Mutations in a helical minibinder against a transcriptional repressor from Pseudomonadota

This site on a transcriptional repressor from Pseudomonadota poses a problem of mixed chemistry. Tyrosine rings and methionine side chains lie among lysines, arginines and acidic residues, so a binder has to cover greasy surface while accommodating the charges beside it. All structures and changes in binding described here come from computation, not experiment.

Target sequence: MSNIETAILKAEQRCRDHGSRLTPRRRQVLRALIEAGEPISAYGLLEVCNTQGLDAMPAMSMYRILDYLVEQQLAHRLESSKKYVACSHINCCTEHFQRTHFLICSECSQVREVEVSEALIASLSGLAGAEGFHLSSRQLEFPGVCKECH

Starting 87-residue minibinder: MTMDEVFIQLSKLFAKRFGWSERRRLAFLNNLYWEMYYNYSHLTTEEFLEKMAEKMKNEERKKFLREYTKWLKAYRRRNGGSSGRSQ

The predicted pose of the binder on its target:
């Protein structure tokens, strides 16, 4: 069984555990997101999915499916680039999903998920507050250069 | 015209008018969809384009978008009763 098929099976179980279902459309989008292997826009996913023989999907339907996948902790929304990436740890504990933040390589677009402590977030909030900013509670994205591109 | 047809047409017109690469055209198109979905999903397509024009700082792009939006409104009136597949 391929790594993608294993991830899909685990995703289906997570959806059932949350009282929902990974419908054929939702499964198709998740598979395409995993196969992209890098952050991809909703429009990019729409182009991929619409060439795979399913009925044409409006762009707003793709956004609703992607929001569902993020809610089920199967994907991440990357606000800075307006793109989505599959969760690299579909078996991750759901409590850690919201503490997860992103390291994004500016050279190759590789994304690493990292857990950031509440203490570190509080320190950042304190620094921002000294400048008159209130930090969003959203997941933070940190641009950098990965080891392979350094 | 559907919202999808409008956004795609607009992106192509912008790219032709302002000499944009395909990558820049697609980034603009992605931004239209993102803004519509997350910030302006309560608006009609025409109302959304008016909001986007208000936010533009580049006067030539702003004027071009307003001209397109005016054309789109007139197009929909001439084809009155024809429903788009989206707003």
């Amino acid at each position: 069984m391929s790594n993608i098929e294993t991830a899909i099976l685990k995703a289906e179980q997570r959806c059932r555990d949350h009282g929902s279902r990974l419908t054929p459309r939702r499964r198709q989008v998740l598979r395409a997101l995993i196969e992209a292997g890098e952050p991809i826009s909703a429009y990019g996913l729409l182009e991929v999915c619409n060439t795979q023989g399913l009925d044409a999907m409006p762009a707003m339907s793709m956004y609703r499916i992607l929001d569902y996948l993020v809610e089920q902790q199967l994907a991440h929304r990357l606000e800075s680039s307006k793109k989505y990436v599959a969760c690299s740890h579909i078996n991750c504990c759901t409590e850690h999903f919201q503490r997860t933040h992103f390291l994004i390589c500016s050279e190759c677009s590789q994304v690493r998920e990292v857990e950031v402590s509440e203490a570190l977030i509080a320190s950042l909030s304190g620094l921002a507050g000294a400048e008159g900013f209130h930090l969003s509670s959203r997941q933070l994205e940190f641009p950098g250069v990965c080891k392979e591109c350094h | 015209m559907t919202m999808d047809e409008v956004f795609i047409q607009l992106s192509k017109l912008f790219a032709k008018r302002f000499g944009w690469s395909e990558r820049r055209r697609l980034a603009f198109l992605n931004n239209l969809y993102w803004e519509m979905y997350y910030n302006y999903s309560h608006l009609t397509t025409e109302e959304f384009l008016e909001k986007m024009a208000e936010k533009m700082k580049n006067e030539e792009r702003k004027k071009f978008l307003r001209e397109y939006t005016k054309w789109l409104k007139a197009y929909r009136r001439r084809n009155g009763g024809s429903s788009g597949r989206s707003q």

The binder meets the target mainly through its second helix, with a little help from the first. Each variant is made from, and compared with, the best design so far, called the incumbent.

Introduced together, p.Leu29Pro and p.Tyr38Arg are a large predicted setback for binding. In the incumbent, Leu29 rests against target Tyr43, while Tyr38 lies against target Tyr63 and Arg77 and hydrogen-bonds to Asp67 and Tyr84. The variant has no reliable placement on the target. Proline may disrupt the second helix, and arginine may be repelled by Arg77.

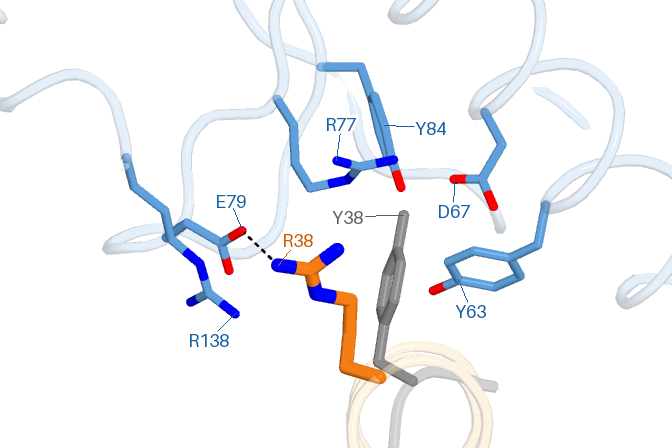
The p.Tyr38Arg site near target Tyr63, Asp67, Arg77 and Tyr84, with the old side chain gray, the new one orange and target residues blue. Throughout, dashed lines are the polar contacts of just the one model drawn; a bond that most other predictions lack is treated as absent in the text.

Under p.Trp34Glu and p.Tyr38Asn, predicted binding is far worse. Binder Trp34 normally spreads across target Arg77, Glu79, Lys82 and Tyr84, and its backbone hydrogen-bonds to Tyr63. Replacing two rings with smaller polar groups probably removes too much contact surface, and no dependable complex emerges.

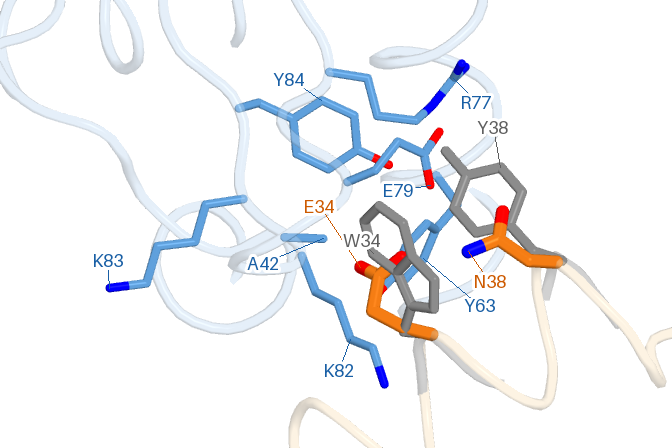
The p.Trp34Glu and p.Tyr38Asn variant laid onto the incumbent's pose, near target Tyr63, Arg77, Lys82 and Tyr84.

Within the second helix, p.Glu35Arg and p.Met36Phe have a roughly neutral influence on predicted binding. Target Lys82 loses its salt bridge to binder residue 35 and its hydrogen bond to Asn31, while binder Phe36 and Tyr33 settle against target Met60. The added nonpolar contact may offset the polar losses. The incumbent stays.

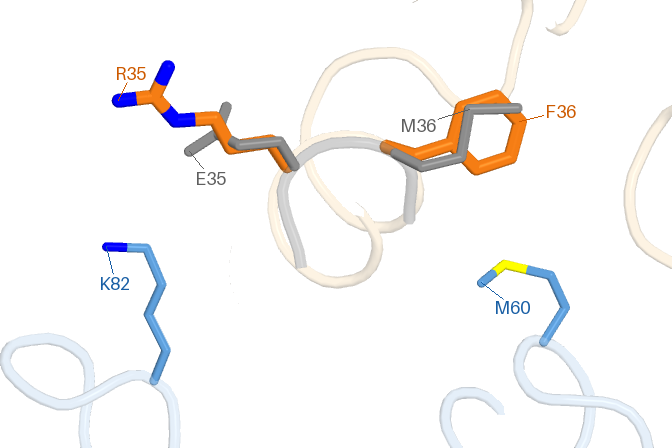
The p.Met36Phe and p.Glu35Arg sites with target Met60 and Lys82.

With p.Tyr37Ala and p.Tyr38Phe, the incumbent is expected to remain the better binder by far. Its Tyr37 touches target Met60, Tyr63 and Arg64 and hydrogen-bonds to Asp67. Alanine removes that whole ring, whereas phenylalanine at 38 removes only a hydroxyl. The variant cannot be placed with confidence, and this pair alone cannot apportion the blame.

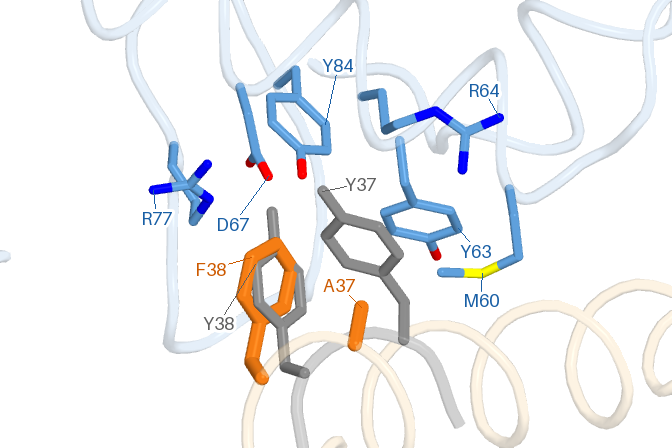
The p.Tyr38Phe and p.Tyr37Ala sites among target Met60, Tyr63, Arg64, Asp67 and Arg77.

Introducing p.Asn30Tyr and p.Tyr38Asn is a large setback for modelled binding. Binder Asn30 sits against target Ser41 and hydrogen-bonds to the backbone of Lys82, in a space that may be too tight for tyrosine. The ring at 38 goes too, and the variant finds no convincing fit.

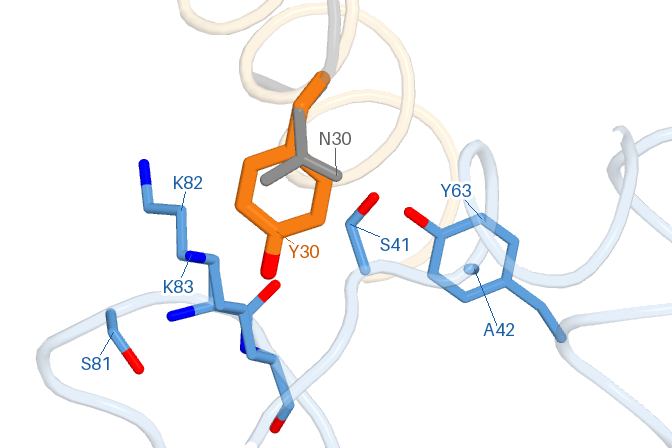
The p.Asn30Tyr site, with the variant laid onto the incumbent's pose, near target Ser41, Lys82 and Lys83.

Under p.Met3Phe and p.Ile8Val, both in the first helix, predicted binding is worse. Phe3 meets target Met60 as methionine does, and Val8, like isoleucine, only grazes target Tyr43. These nearly unchanged contacts do not explain the decline.

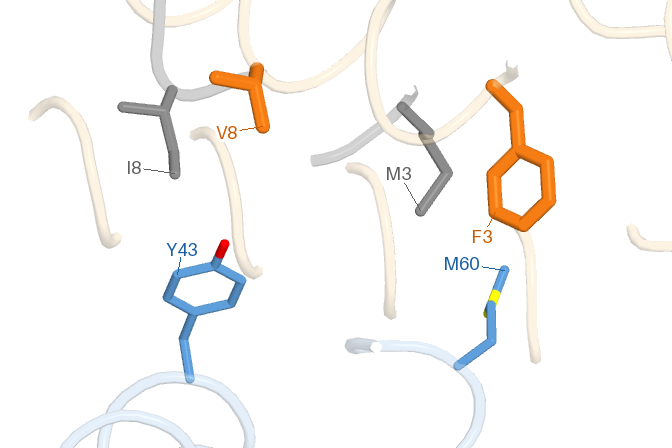
The p.Met3Phe and p.Ile8Val sites with target Tyr43 and Met60.

Together, p.Ser11Ala and p.Trp34Tyr disfavor predicted binding. Binder residue 11 makes no lasting contact in either form. Tyr34 keeps the backbone hydrogen bond to target Tyr63, leans on that residue and gains a hydrogen bond to Arg77, but loses touch with Glu79 and Tyr84. Tryptophan's broader ring may cover this patch better.

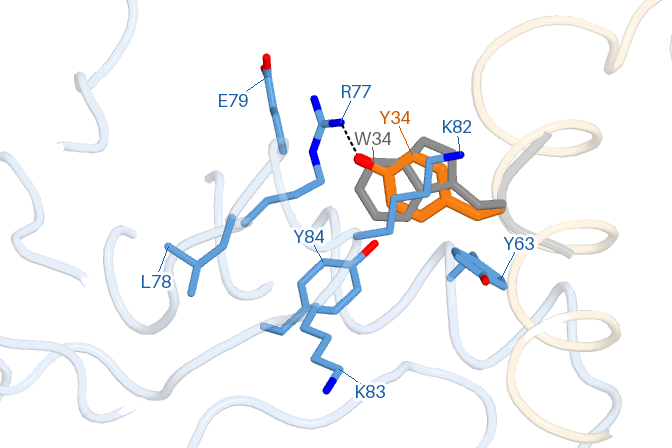
The p.Trp34Tyr site among target Tyr63, Arg77, Glu79, Lys82 and Tyr84.

If p.Asp4Phe and p.Ile8Ala go ahead, the incumbent is expected to remain the better binder. Its Asp4 brushes target Pro58 and Ala59, whereas Phe4 lies against Tyr43, which Ala8 is too short to reach. The new aromatic contact apparently does not repay what the pair gives up.

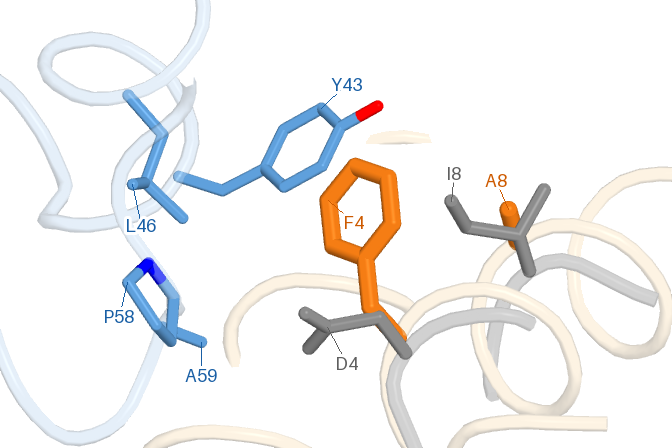
The p.Asp4Phe and p.Ile8Ala sites near target Tyr43, Pro58 and Ala59.

Introduced into this binder, p.Asn31Gly and p.Tyr37Phe are a predicted setback. Phe37 keeps tyrosine's neighbors but cannot hydrogen-bond to target Asp67, and Gly31 gives up the hydrogen bond to target Lys82. Either loss could matter, as could glycine's tendency to loosen a helix.

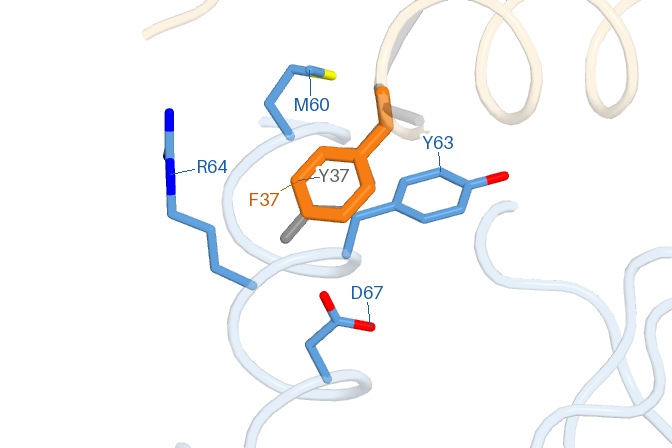
The p.Tyr37Phe site with target Met60, Tyr63, Arg64 and Asp67.

Under p.Asp4Asn and p.Asn30Tyr, computed binding is far worse, with no trustworthy arrangement of the two chains. Binder Asp4 has only a faint contact to lose. Tyrosine at 30 has now accompanied two severe declines, which points to crowding near target Ser41 without proving it.

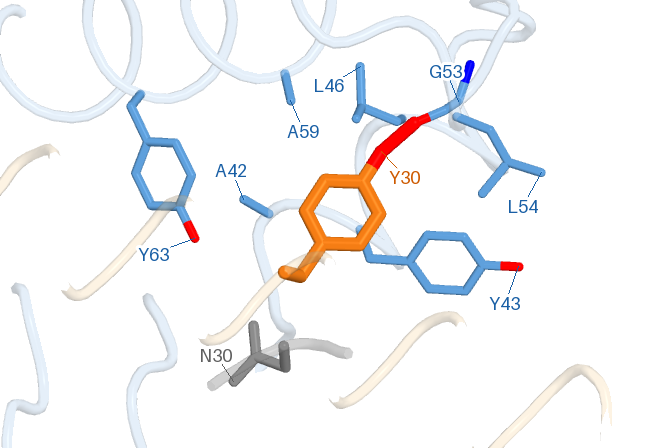
The p.Asn30Tyr site with target Ala42, Tyr43, Leu46, Ala59 and Tyr63.

On its own, p.Tyr37Val strongly disfavors predicted binding, leaving no reliable complex. Valine is probably too short to span target Met60, Tyr63 and Arg64, cannot hydrogen-bond to Asp67, and suits a helix poorly. Since the variant with phenylalanine here retains its pose, the ring seems to be the main requirement.

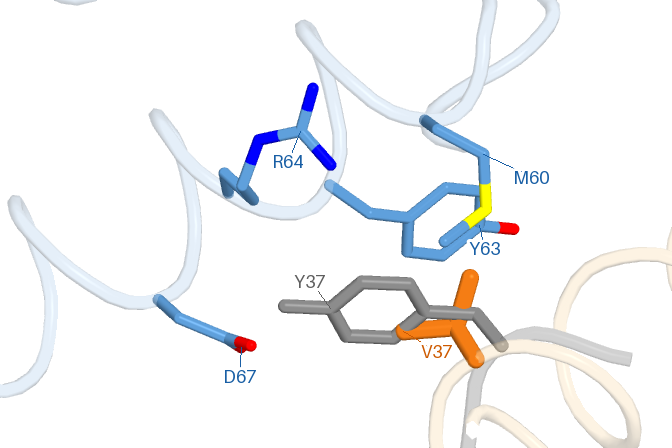
The p.Tyr37Val site with target Met60, Tyr63, Arg64 and Asp67.

With p.Leu29Gln and p.Tyr38Trp, the incumbent is predicted to stay far ahead. Glutamine puts a polar group where leucine meets target Tyr43, and tryptophan may be too bulky beside target Tyr63 and Arg77. The variant's position is too uncertain to test either idea.

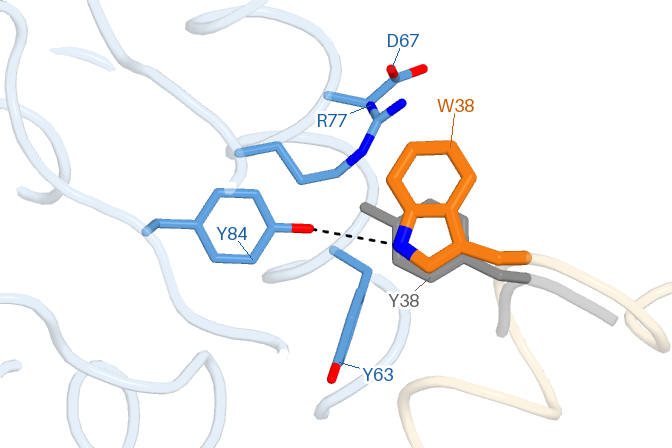
The p.Tyr38Trp site with target Tyr63, Asp67, Arg77 and Tyr84.

Introduced alone, p.Glu35Asp is a predicted improvement for binding. The shorter acid keeps the salt bridge to target Lys82, and binder Asp4 gains a hydrogen bond to the backbone of target Ala59. The binder may be seated a little differently, though the contacts do not show why. This variant becomes the incumbent.

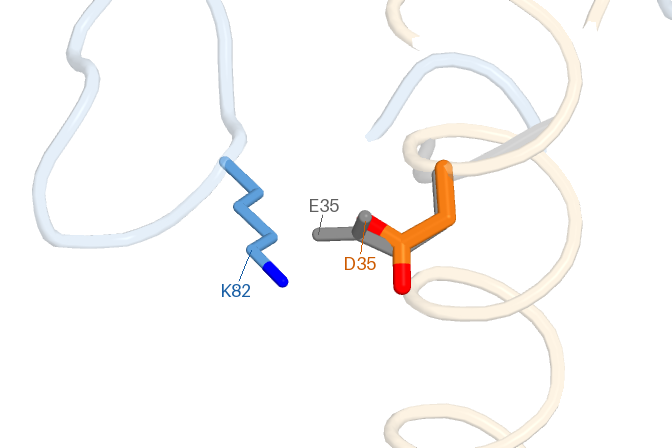
The p.Glu35Asp site with target Lys82.

Under p.Asn30Asp and p.Tyr38Phe, predicted binding is better. Asp30 hydrogen-bonds to target Ser41 instead of the Lys82 backbone. Phe38 still lies against target Tyr63 and Arg77 but forfeits the hydrogen bonds to Asp67 and Tyr84, which thus appear dispensable. Binder Ile8 also closes on target Tyr43. Neither mutation can be credited alone, and both are carried forward.

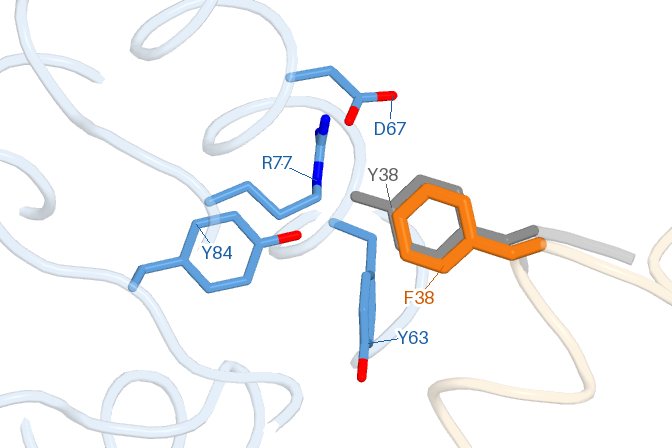
The p.Tyr38Phe site with target Tyr63, Asp67, Arg77 and Tyr84.

At the interface, p.Ile8Leu and p.Tyr33Phe favor predicted binding. Leu8 keeps the contact with target Tyr43. Phe33 stays against target Tyr43, Ala59 and Tyr63 but leaves Met60, and binder Leu26 loses Tyr43. The contacts offer no clear reason for the gain, although shedding a hydroxyl may suit this largely nonpolar patch. Both mutations join the incumbent.

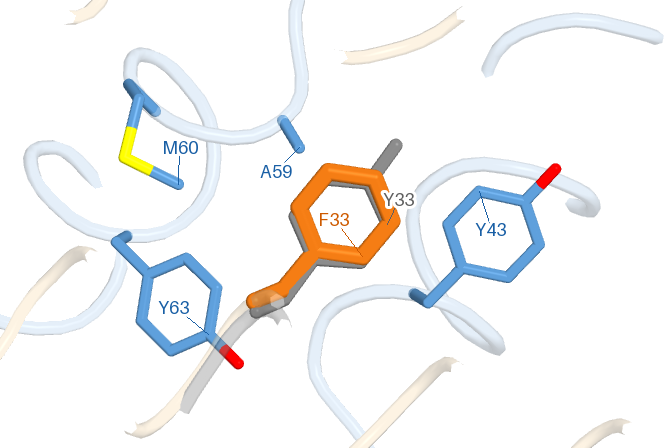
The p.Tyr33Phe site with target Tyr43, Ala59, Met60 and Tyr63.

If p.Phe33Leu and p.Phe38Tyr go ahead, the incumbent is expected to be roughly matched. Leu33 reaches the same target residues as phenylalanine, Tyr38 restores the hydrogen bonds to target Asp67 and Tyr84, and binder Leu26 regains Tyr43. Both positions may tolerate these alternatives, or opposing effects may cancel. The incumbent stays.

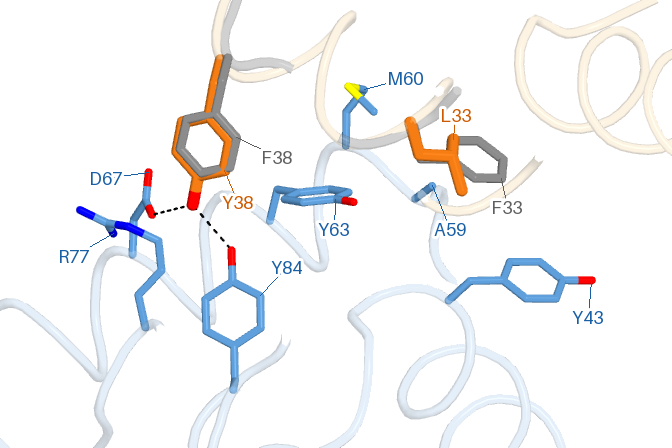
The p.Phe38Tyr and p.Phe33Leu sites among target Tyr43, Ala59, Tyr63, Asp67, Arg77 and Tyr84.

The best design overall carries p.Ile8Leu, p.Asn30Asp, p.Tyr33Phe, p.Glu35Asp and p.Tyr38Phe. It is predicted to bind far better than the start, with a confidently modelled interface, although the Asp35 salt bridge is not among its steady contacts.

Final sequence: MTMDEVFLQLSKLFAKRFGWSERRRLAFLDNLFWDMYFNYSHLTTEEFLEKMAEKMKNEERKKFLREYTKWLKAYRRRNGGSSGRSQ

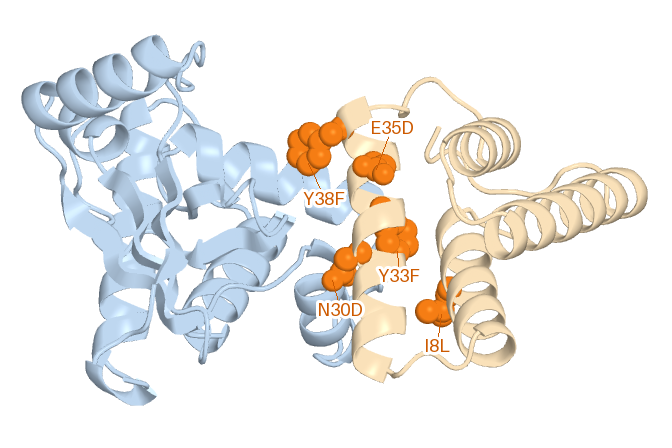
The whole final complex, with the target pale blue, the binder pale orange and side chains that differ from the start as orange spheres.

The predictions favor a cluster of rings on the binder's second helix. Tyr37 has the clearest support, spanning target Met60, Tyr63 and Arg64 and hydrogen-bonding to Asp67. Tryptophan is preferred at 34, across target Arg77, Lys82 and Tyr84, and phenylalanine or tyrosine at 38, against Tyr63 and Arg77. Around target Tyr43, the models favor leucine at binder positions 8 and 29 and phenylalanine, or possibly leucine, at 33. Small polar side chains suit the edges: Asp4 by the target's Ala59 backbone, Asp30 by Ser41, and Asn31 and Asp35 toward Lys82.

The firmest thing to avoid is a small side chain at binder position 37. The predictions also weigh against proline or glutamine at 29, tyrosine at 30, glutamate at 34, and arginine, asparagine or tryptophan at 38, though each of these appears only alongside another mutation.